# A nanobody against an Algoriphagus DUF6933 protein

The target was a DUF6933 domain-containing protein from Algoriphagus, possibly just one domain of it. The site was a mostly helical surface mixing aromatic, polar and charged side chains. The binder was a 125-residue nanobody, whose three binding loops are called CDR1, CDR2 and CDR3.

Target sequence: MTLSLYSSKKLLPHLGKKFVSENPEVDPNSVHPIYCWYADVYFLNRAKYLIICNEVSRFSLCLGPYKVDPKANFMNHFKKVLEEKLKEILPDYMDYFKSINGYGRLTQTHRGAMANLSRLKIDLDYSKSYYLAFENRQLDLPLDFEDQAETFTTRNGEKGYFRPAENFVRRWNDFKSEQMG

Starting nanobody: QVQLVESGGGSVQAGGSLRLSCAASGRTSSLVAMAWFRQAPGKERENVAVILLGLRKTYYAESVKGRFTISRDNAKNTVYLQMNSLKPEDTAVYYCAAGDPSSRAGVGPEDVAYWGQGTQVTVSS

Here is the predicted structure of the unmutated complex.
Amino acid sequence: MTLSLYSSKKLLPHLGKKFVSENPEVDPNSVHPIYCWYADVYFLNRAKYLIICNEVSRFSLCLGPYKVDPKANFMNHFKKVLEEKLKEILPDYMDYFKSINGYGRLTQTHRGAMANLSRLKIDLDYSKSYYLAFENRQLDLPLDFEDQAETFTTRNGEKGYFRPAENFVRRWNDFKSEQMG
Amino acid sequence: QVQLVESGGGSVQAGGSLRLSCAASGRTSSLVAMAWFRQAPGKERENVAVILLGLRKTYYAESVKGRFTISRDNAKNTVYLQMNSLKPEDTAVYYCAAGDPSSRAGVGPEDVAYWGQGTQVTVSS
Repeated sequence: MTLSLYSSKKLLPHLGKKFVSENPEVDPNSVHPIYCWYADVYFLNRAKYLIICNEVSRFSLCLGPYKVDPKANFMNHFKKVLEEKLKEILPDYMDYFKSINGYGRLTQTHRGAMANLSRLKIDLDYSKSYYLAFENRQLDLPLDFEDQAETFTTRNGEKGYFRPAENFVRRWNDFKSEQMG
Repeated sequence: QVQLVESGGGSVQAGGSLRLSCAASGRTSSLVAMAWFRQAPGKERENVAVILLGLRKTYYAESVKGRFTISRDNAKNTVYLQMNSLKPEDTAVYYCAAGDPSSRAGVGPEDVAYWGQGTQVTVSS
């Protein structure tokens, strides 16, 4: 499997030309959606943070702070952070990573994943203002990110009652069952 | 457009309780936050409680913390302000407020996208 990342237009200059040259474009139909991730940039206190959303589960990560743009080997860094996070939620997380034999770049956006990231950015902006005004503290990323990203959301009545991490586990188990089948 | 309609205001003795309601109608799916503001005579309108609709996180002004509770119903179109242990200094017109993605993510009245008409709360000693 190719671990594949889409970068928003706003994020791409901060990943730089090495991201493009190191990570060949992948055919979306050749990669299972559970290995497809969609990234955008969030700016806070003169630092850059990357917020990255899984295509099928909406499970999301926050990377940073970056005061200097991450240039080389970004996908190795992303994979390392992803491994740390999946270890917390997925008993067989090593099987996810054992299947990765390369990195790829997605060039087509995903409306649902990017909409989720846009909503998270708005929620972070509100939390920043309210933490400062009402609790006399600053928003602290990446630490505060999980509280923001792991809320129950309603998309429709059949799919709205889940946490994104739980949905990642469910979709991973479905994928594993398809591979055995 | 979004319309906000408050109810539940009235008069109460100090130490008493009131529950305010705010019903939202119209394009409510775009809302990201709902809040209660209040304005006492001769004072500026102040934000007293906020709920972030997606996160269901709540925030309170120090003057009401522990006494007031903002909440929403399962239908997601109504928010409440439960006001307990009321004091004469809580006397004000209470306004429901809402923000959407086009408004600033701020705490002041200038950052609000939509206002209700207000409901009077009077706390006598």

All structures and outcomes here were computed, and none was confirmed by experiment. Numbering runs sequentially along each chain and follows no antibody scheme. Residues named from 119 upward are the target's, and the rest are the binder's. Each design made one edit to the best design so far and was compared with it.

## CDR2 and CDR1 at the target's tyrosines

The Lys57 to Ser variant was predicted to bind about as well as the starting design. In CDR2, the lysine had made a hydrogen bond to the target's Tyr131, whereas the short serine found no lasting contact. That bond apparently contributed little, and Lys57 stayed.

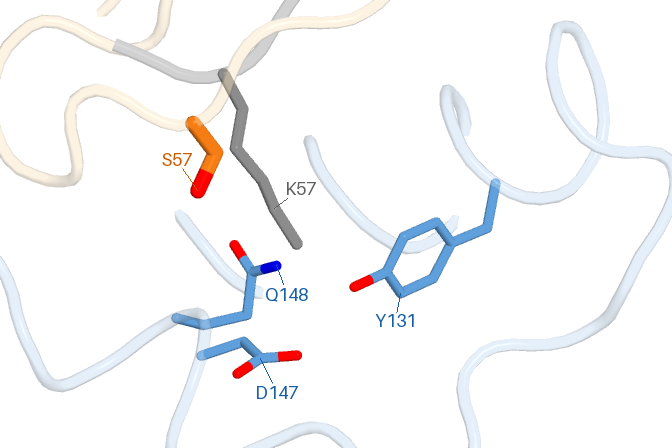
Lys57 to Ser near Tyr131, Asp147 and Gln148, with the old side chain gray, the new one orange and target residues blue. In every panel, a dashed line is a polar contact in that particular model; the text goes by what most predictions agree on, which may be fewer bonds.

After Ala33 to Met in CDR1, the binder was expected to bind tighter. Both residues packed against the target's Tyr126, but methionine's longer, flexible side chain may have filled the space beside the ring better. This became the best design so far.

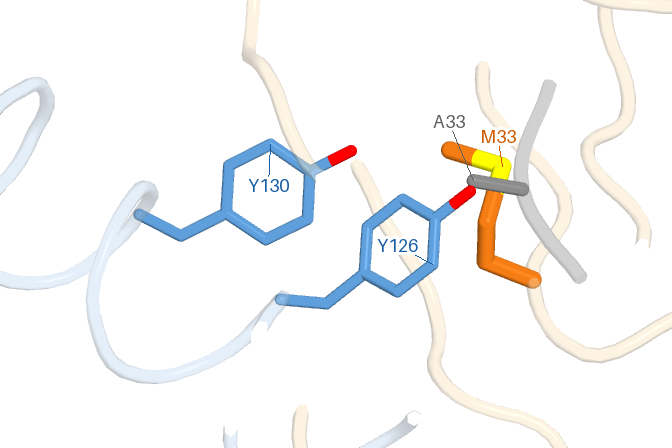
Ala33 to Met, with the target's Tyr126 and Tyr130.

## CDR3 along the helix

The model suggested that Gly106 to Tyr greatly hindered recognition of the target. The backbone hydrogen bond from position 106 to the target's Tyr130 survived, and Val50 gained packing on Phe134, but neighboring Val107 lost its contact with Ser129. The bulky ring probably disturbed how the loop lay, so the edit was dropped.

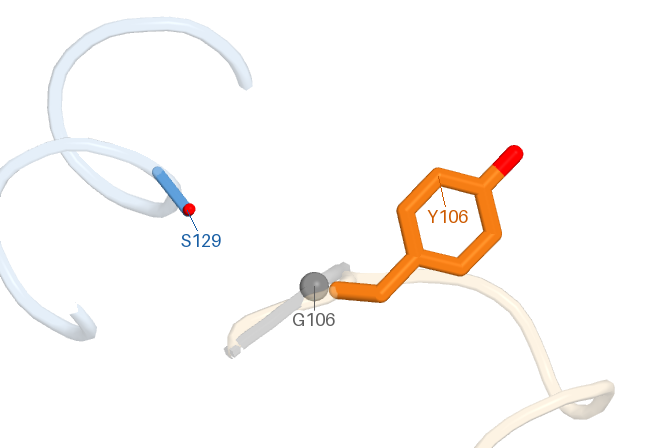
Gly106 to Tyr beside the target's Ser129.

The Asp100 to Ser variant was predicted to show weaker binding than the best design so far. Either residue only grazed the target's Tyr126, yet the binder's Pro101 lost its packing on Ile122. Aspartate may have helped shape the loop, and it was retained.

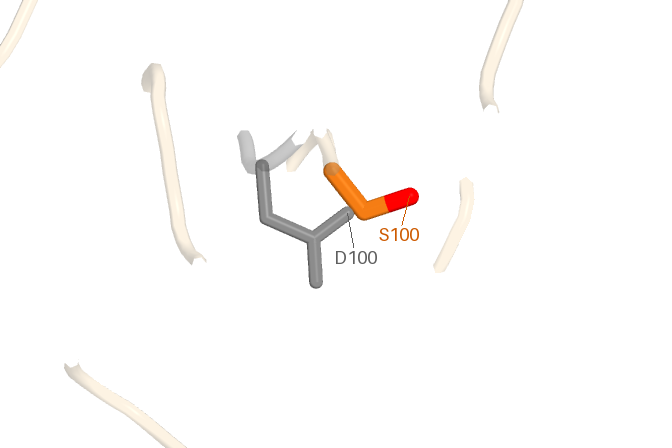
Asp100 to Ser, with no target residue near enough to be drawn.

With Gly106 to Lys, the computed affinity was lower. The backbone hydrogen bond to the target's Tyr130 gave way to a faint contact, and the binder's Tyr59 lost its bond to Ser127. New packing on Phe134 and Thr151 by other binder residues did not appear to compensate. Glycine stayed, since even a flexible side chain seemed to fit poorly.

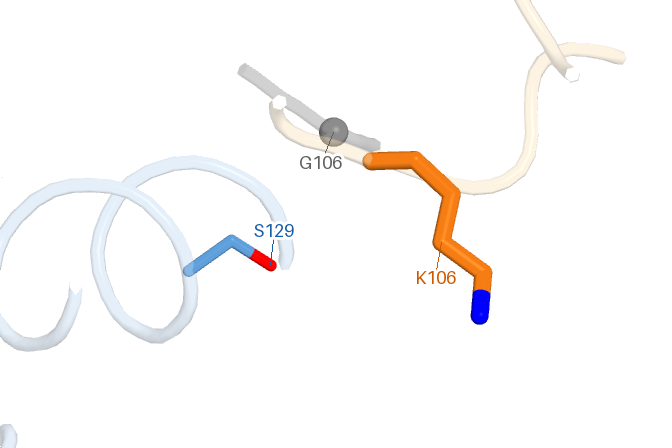
Gly106 to Lys beside the target's Ser129.

## CDR2 facing Tyr131 and Phe134

After Lys57 to Arg, the predicted affinity was about the same. Arginine kept the hydrogen bond to the target's Tyr131 and also packed against it, but brought its positive charge close to Arg137. Those effects may have cancelled, although the similar result with serine suggested a simply tolerant position. Lysine remained.

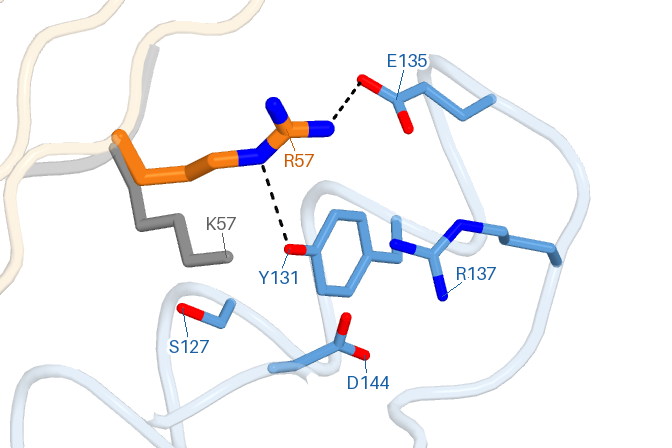
Lys57 to Arg among the target's Ser127, Tyr131, Glu135, Arg137 and Asp144.

The Tyr59 to Thr variant was modelled as a far weaker binder. The tyrosine had hydrogen-bonded to the target's Ser127 and packed against Tyr130, Tyr131 and Phe134, while threonine kept only Phe134. The binder shifted on the target, forming some new contacts but losing those of Val32 with Ile122, Asn47 with Phe134 and Val50 with Tyr130. The edit was discarded.

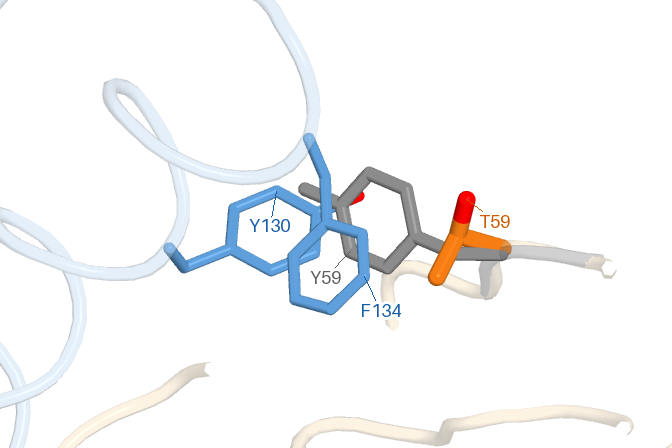
Tyr59 to Thr with the target's Tyr130 and Phe134, the old binder laid onto the new pose.

After Tyr59 to Arg, the binder was expected to bind much more loosely. Arginine likewise kept only Phe134, and the binder shifted, with the same losses at Val32, Asn47 and Val50. Since neither a short nor a long polar residue could stand in, the tyrosine's flat ring probably seated the binder among the target's aromatics. Tyr59 stayed.

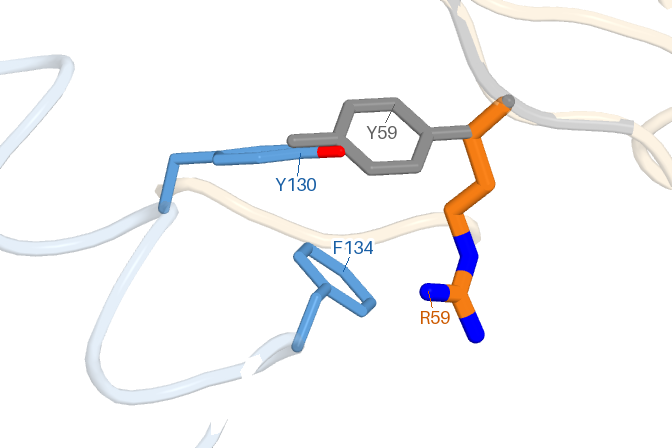
Tyr59 to Arg with the target's Tyr130 and Phe134, the old binder laid onto the new pose.

## CDR1 and CDR3 around Tyr126

The model suggested that Met33 to Trp hindered recognition. Tryptophan still packed on the target's Tyr126, and Val50 reached Phe134. In CDR3, however, Ala105 lost its backbone hydrogen bond to Ser129 as Ser103 gained one to Tyr126. Methionine, which was kept, may have offered more bulk than alanine without the crowding of a rigid double ring.

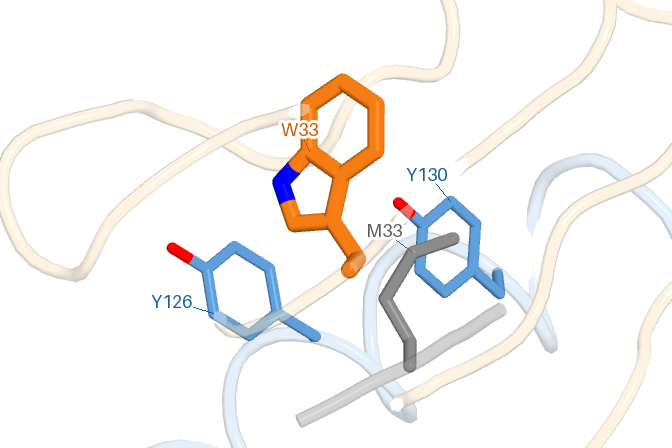
Met33 to Trp, with the target's Tyr126 and Tyr130.

The Arg104 to Val variant was predicted to show weaker binding. Both residues merely brushed the target's Tyr126, so the contacts did not explain the result. Arginine was retained.

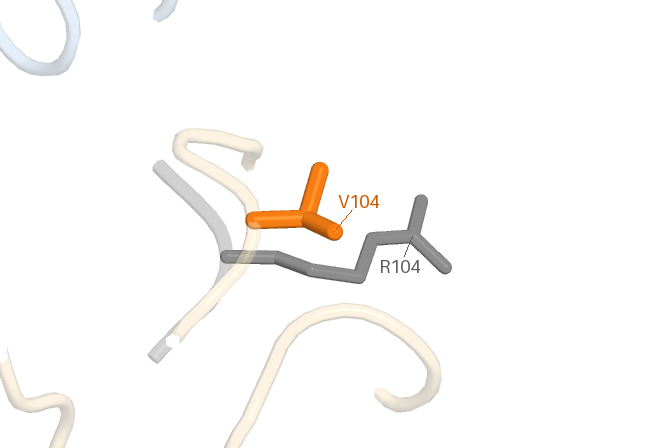
Arg104 to Val, with no target residue near enough to be drawn.

With Gly106 to Val, the computed affinity was far lower. Glycine had made its backbone hydrogen bond to the target's Tyr130, but the variant could not be placed on the target with confidence, leaving its contacts unknown. Together with tyrosine and lysine, this suggested that the position needed glycine's small size or backbone freedom. Gly106 stayed.

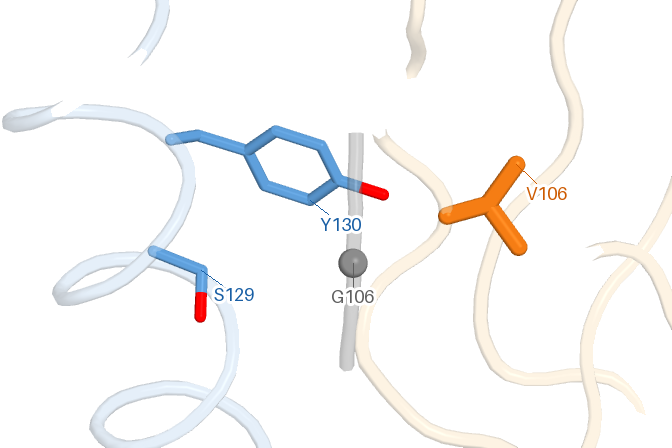
Gly106 to Val, with the target's Ser129 and Tyr130.

After Ser103 to Pro, the predicted affinity was much lower. Serine had only lightly touched the target's Tyr126 in the best design so far, and the variant gave no reliable bound structure. Proline restricts the backbone and lacks an amide hydrogen, so it may have distorted CDR3. The edit was dropped.

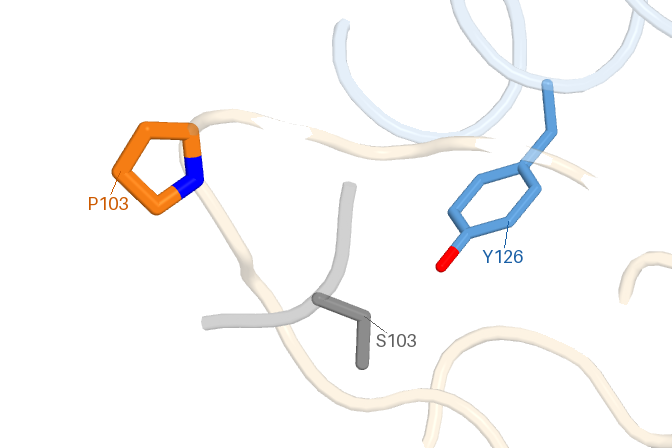
Ser103 to Pro near the target's Tyr126, the variant laid onto the earlier design's pose.

The Gly99 to Trp variant was modelled as a far stronger binder. Glycine had skimmed the target's Tyr126, and tryptophan made no persistent target contact at all. Elsewhere, Val50 gained packing on Phe134, Leu52 on Ser127 and Lys57 on Tyr130, while Val32 left Ile122, Met33 left Tyr126 and Asn47 left Phe134. The ring may have acted indirectly, bracing the loops in a better arrangement, though the contacts could not establish this. It became the best design so far.

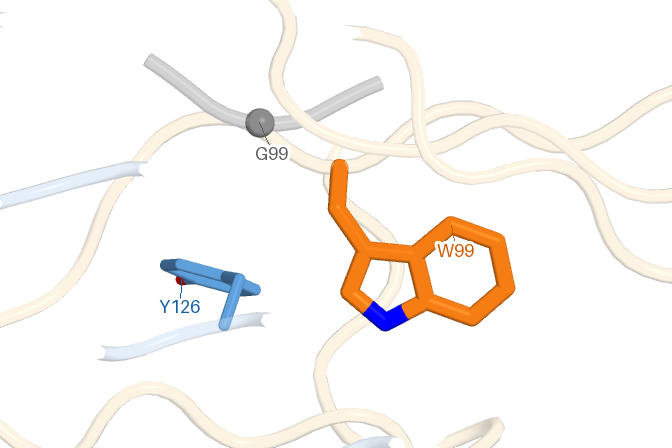
Gly99 to Trp, with the target's Tyr126.

## CDR2 from Asp123 to Phe152

After Gly54 to Arg, the binder was expected to bind tighter. Glycine had offered a hydrogen bond between its backbone and that of the target's Ala149. Arginine instead formed a salt bridge with Asp123, hydrogen-bonded to the side chain and backbone of Thr151, and packed on Thr151 and Phe152. Nearby, Leu55 traded Asp123 and Leu124 for Asp147, and Met33 reached Phe134. A long side chain with a positive tip apparently suited this spot despite the target's nearby Arg119, and the edit was carried forward.

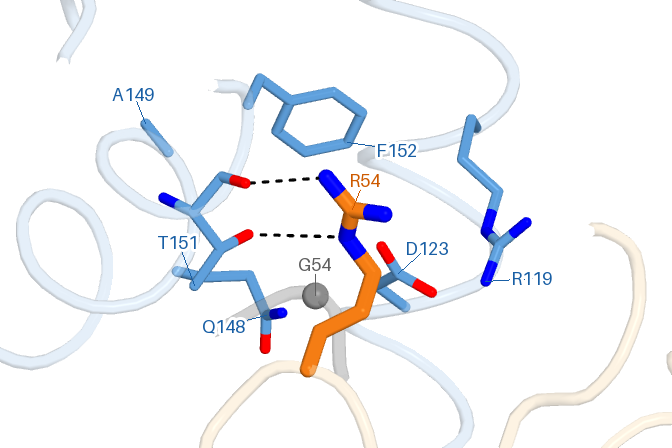
Gly54 to Arg among the target's Arg119, Asp123, Gln148, Ala149, Thr151 and Phe152.

The model suggested that Val50 to Leu left recognition essentially unchanged. Both side chains packed on the target's Tyr130 and Phe134. Met33 lost Phe134, and a backbone hydrogen bond from Ser102 to Tyr126 replaced Ser103's bond. Either hydrophobic residue seemed adequate, and valine stayed.

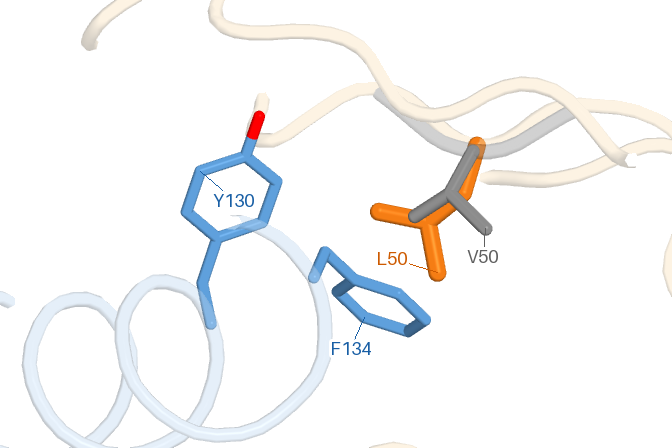
Val50 to Leu against the target's Tyr130 and Phe134.

The Thr58 to Ile variant was predicted to show weaker binding. Its backbone hydrogen bond to the target's Tyr130 persisted, but Met33 lost Phe134, Arg54 lost its bond to the Thr151 backbone, and Arg104 lost a backbone bond to Tyr126. Replacing the hydroxyl with hydrocarbon may have unsettled the binder's fit indirectly. Threonine was kept.

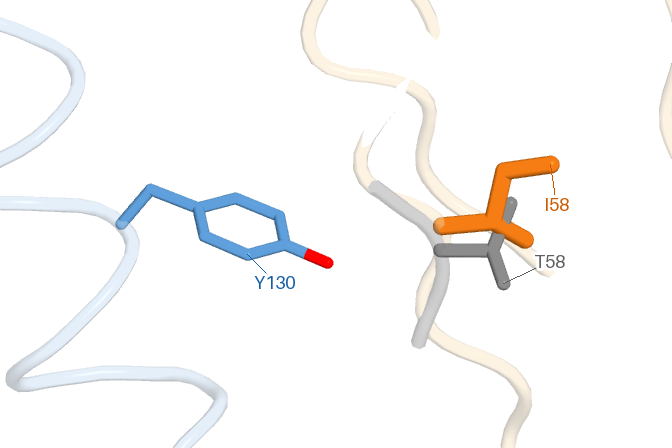
Thr58 to Ile beside the target's Tyr130.

With Leu55 to Val, the computed affinity was lower. Leucine had packed on the target's Asp147 and Gln148, but the shorter valine reached only Gln148. Neighboring Arg54 lost Phe152 and its bond to the Thr151 backbone, and now lay against the like-charged Arg119. Leucine's reach probably helped position this part of CDR2, and it stayed.

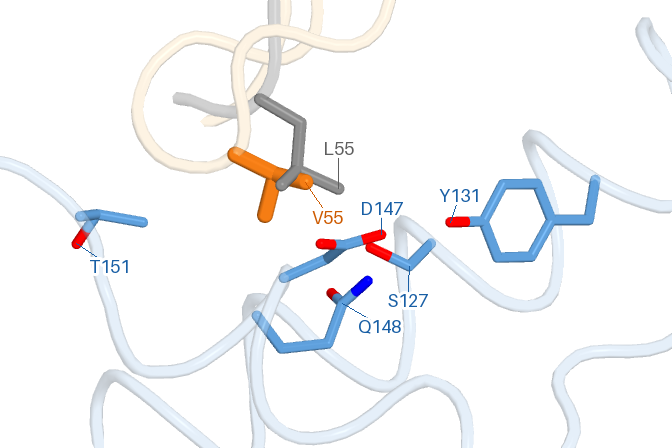
Leu55 to Val among the target's Ser127, Tyr131, Asp147, Gln148 and Thr151.

## The whole interface

The best design overall combined Ala33 to Met, Gly99 to Trp and Gly54 to Arg. It was predicted to bind far better than the starting nanobody, with a confidently modelled interface.

Final nanobody: QVQLVESGGGSVQAGGSLRLSCAASGRTSSLVMMAWFRQAPGKERENVAVILLRLRKTYYAESVKGRFTISRDNAKNTVYLQMNSLKPEDTAVYYCAAWDPSSRAGVGPEDVAYWGQGTQVTVSS

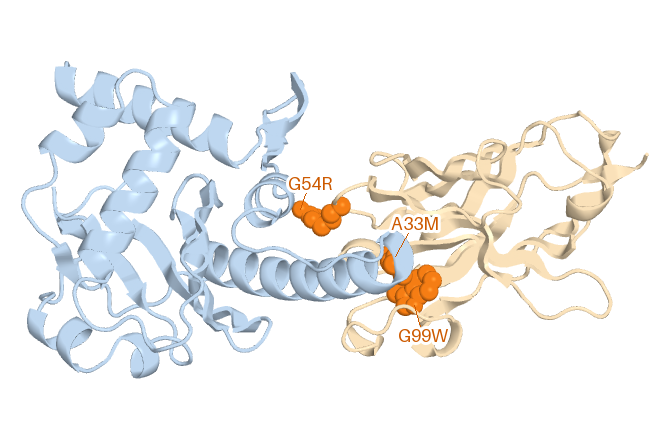
The final complex, with the target pale blue, the binder pale orange and side chains that differ from the start as orange spheres.

The predictions favored a binder that covered the target's Tyr126, Tyr130 and Phe134 with aromatic and hydrophobic side chains: tyrosine at 59, valine or leucine at 50, and methionine at 33, supported by the untested Val32, Leu52 and Val107. Beside this core, they favored arginine at 54 to engage the target's Asp123 and Thr151, and leucine at 55 to reach Asp147 and Gln148. Position 57 accepted lysine, serine or arginine.

CDR3 held the target's Tyr126 and Ser129 largely through backbone hydrogen bonds, so its shape probably mattered as much as its side chains. The predictions favored tryptophan at 99 and keeping Asp100, Ser103, Arg104 and Gly106, along with Thr58 in CDR2. They argued against tryptophan at 33 and shortening Leu55, and most strongly against replacing Tyr59, putting proline at 103 or adding a side chain at 106.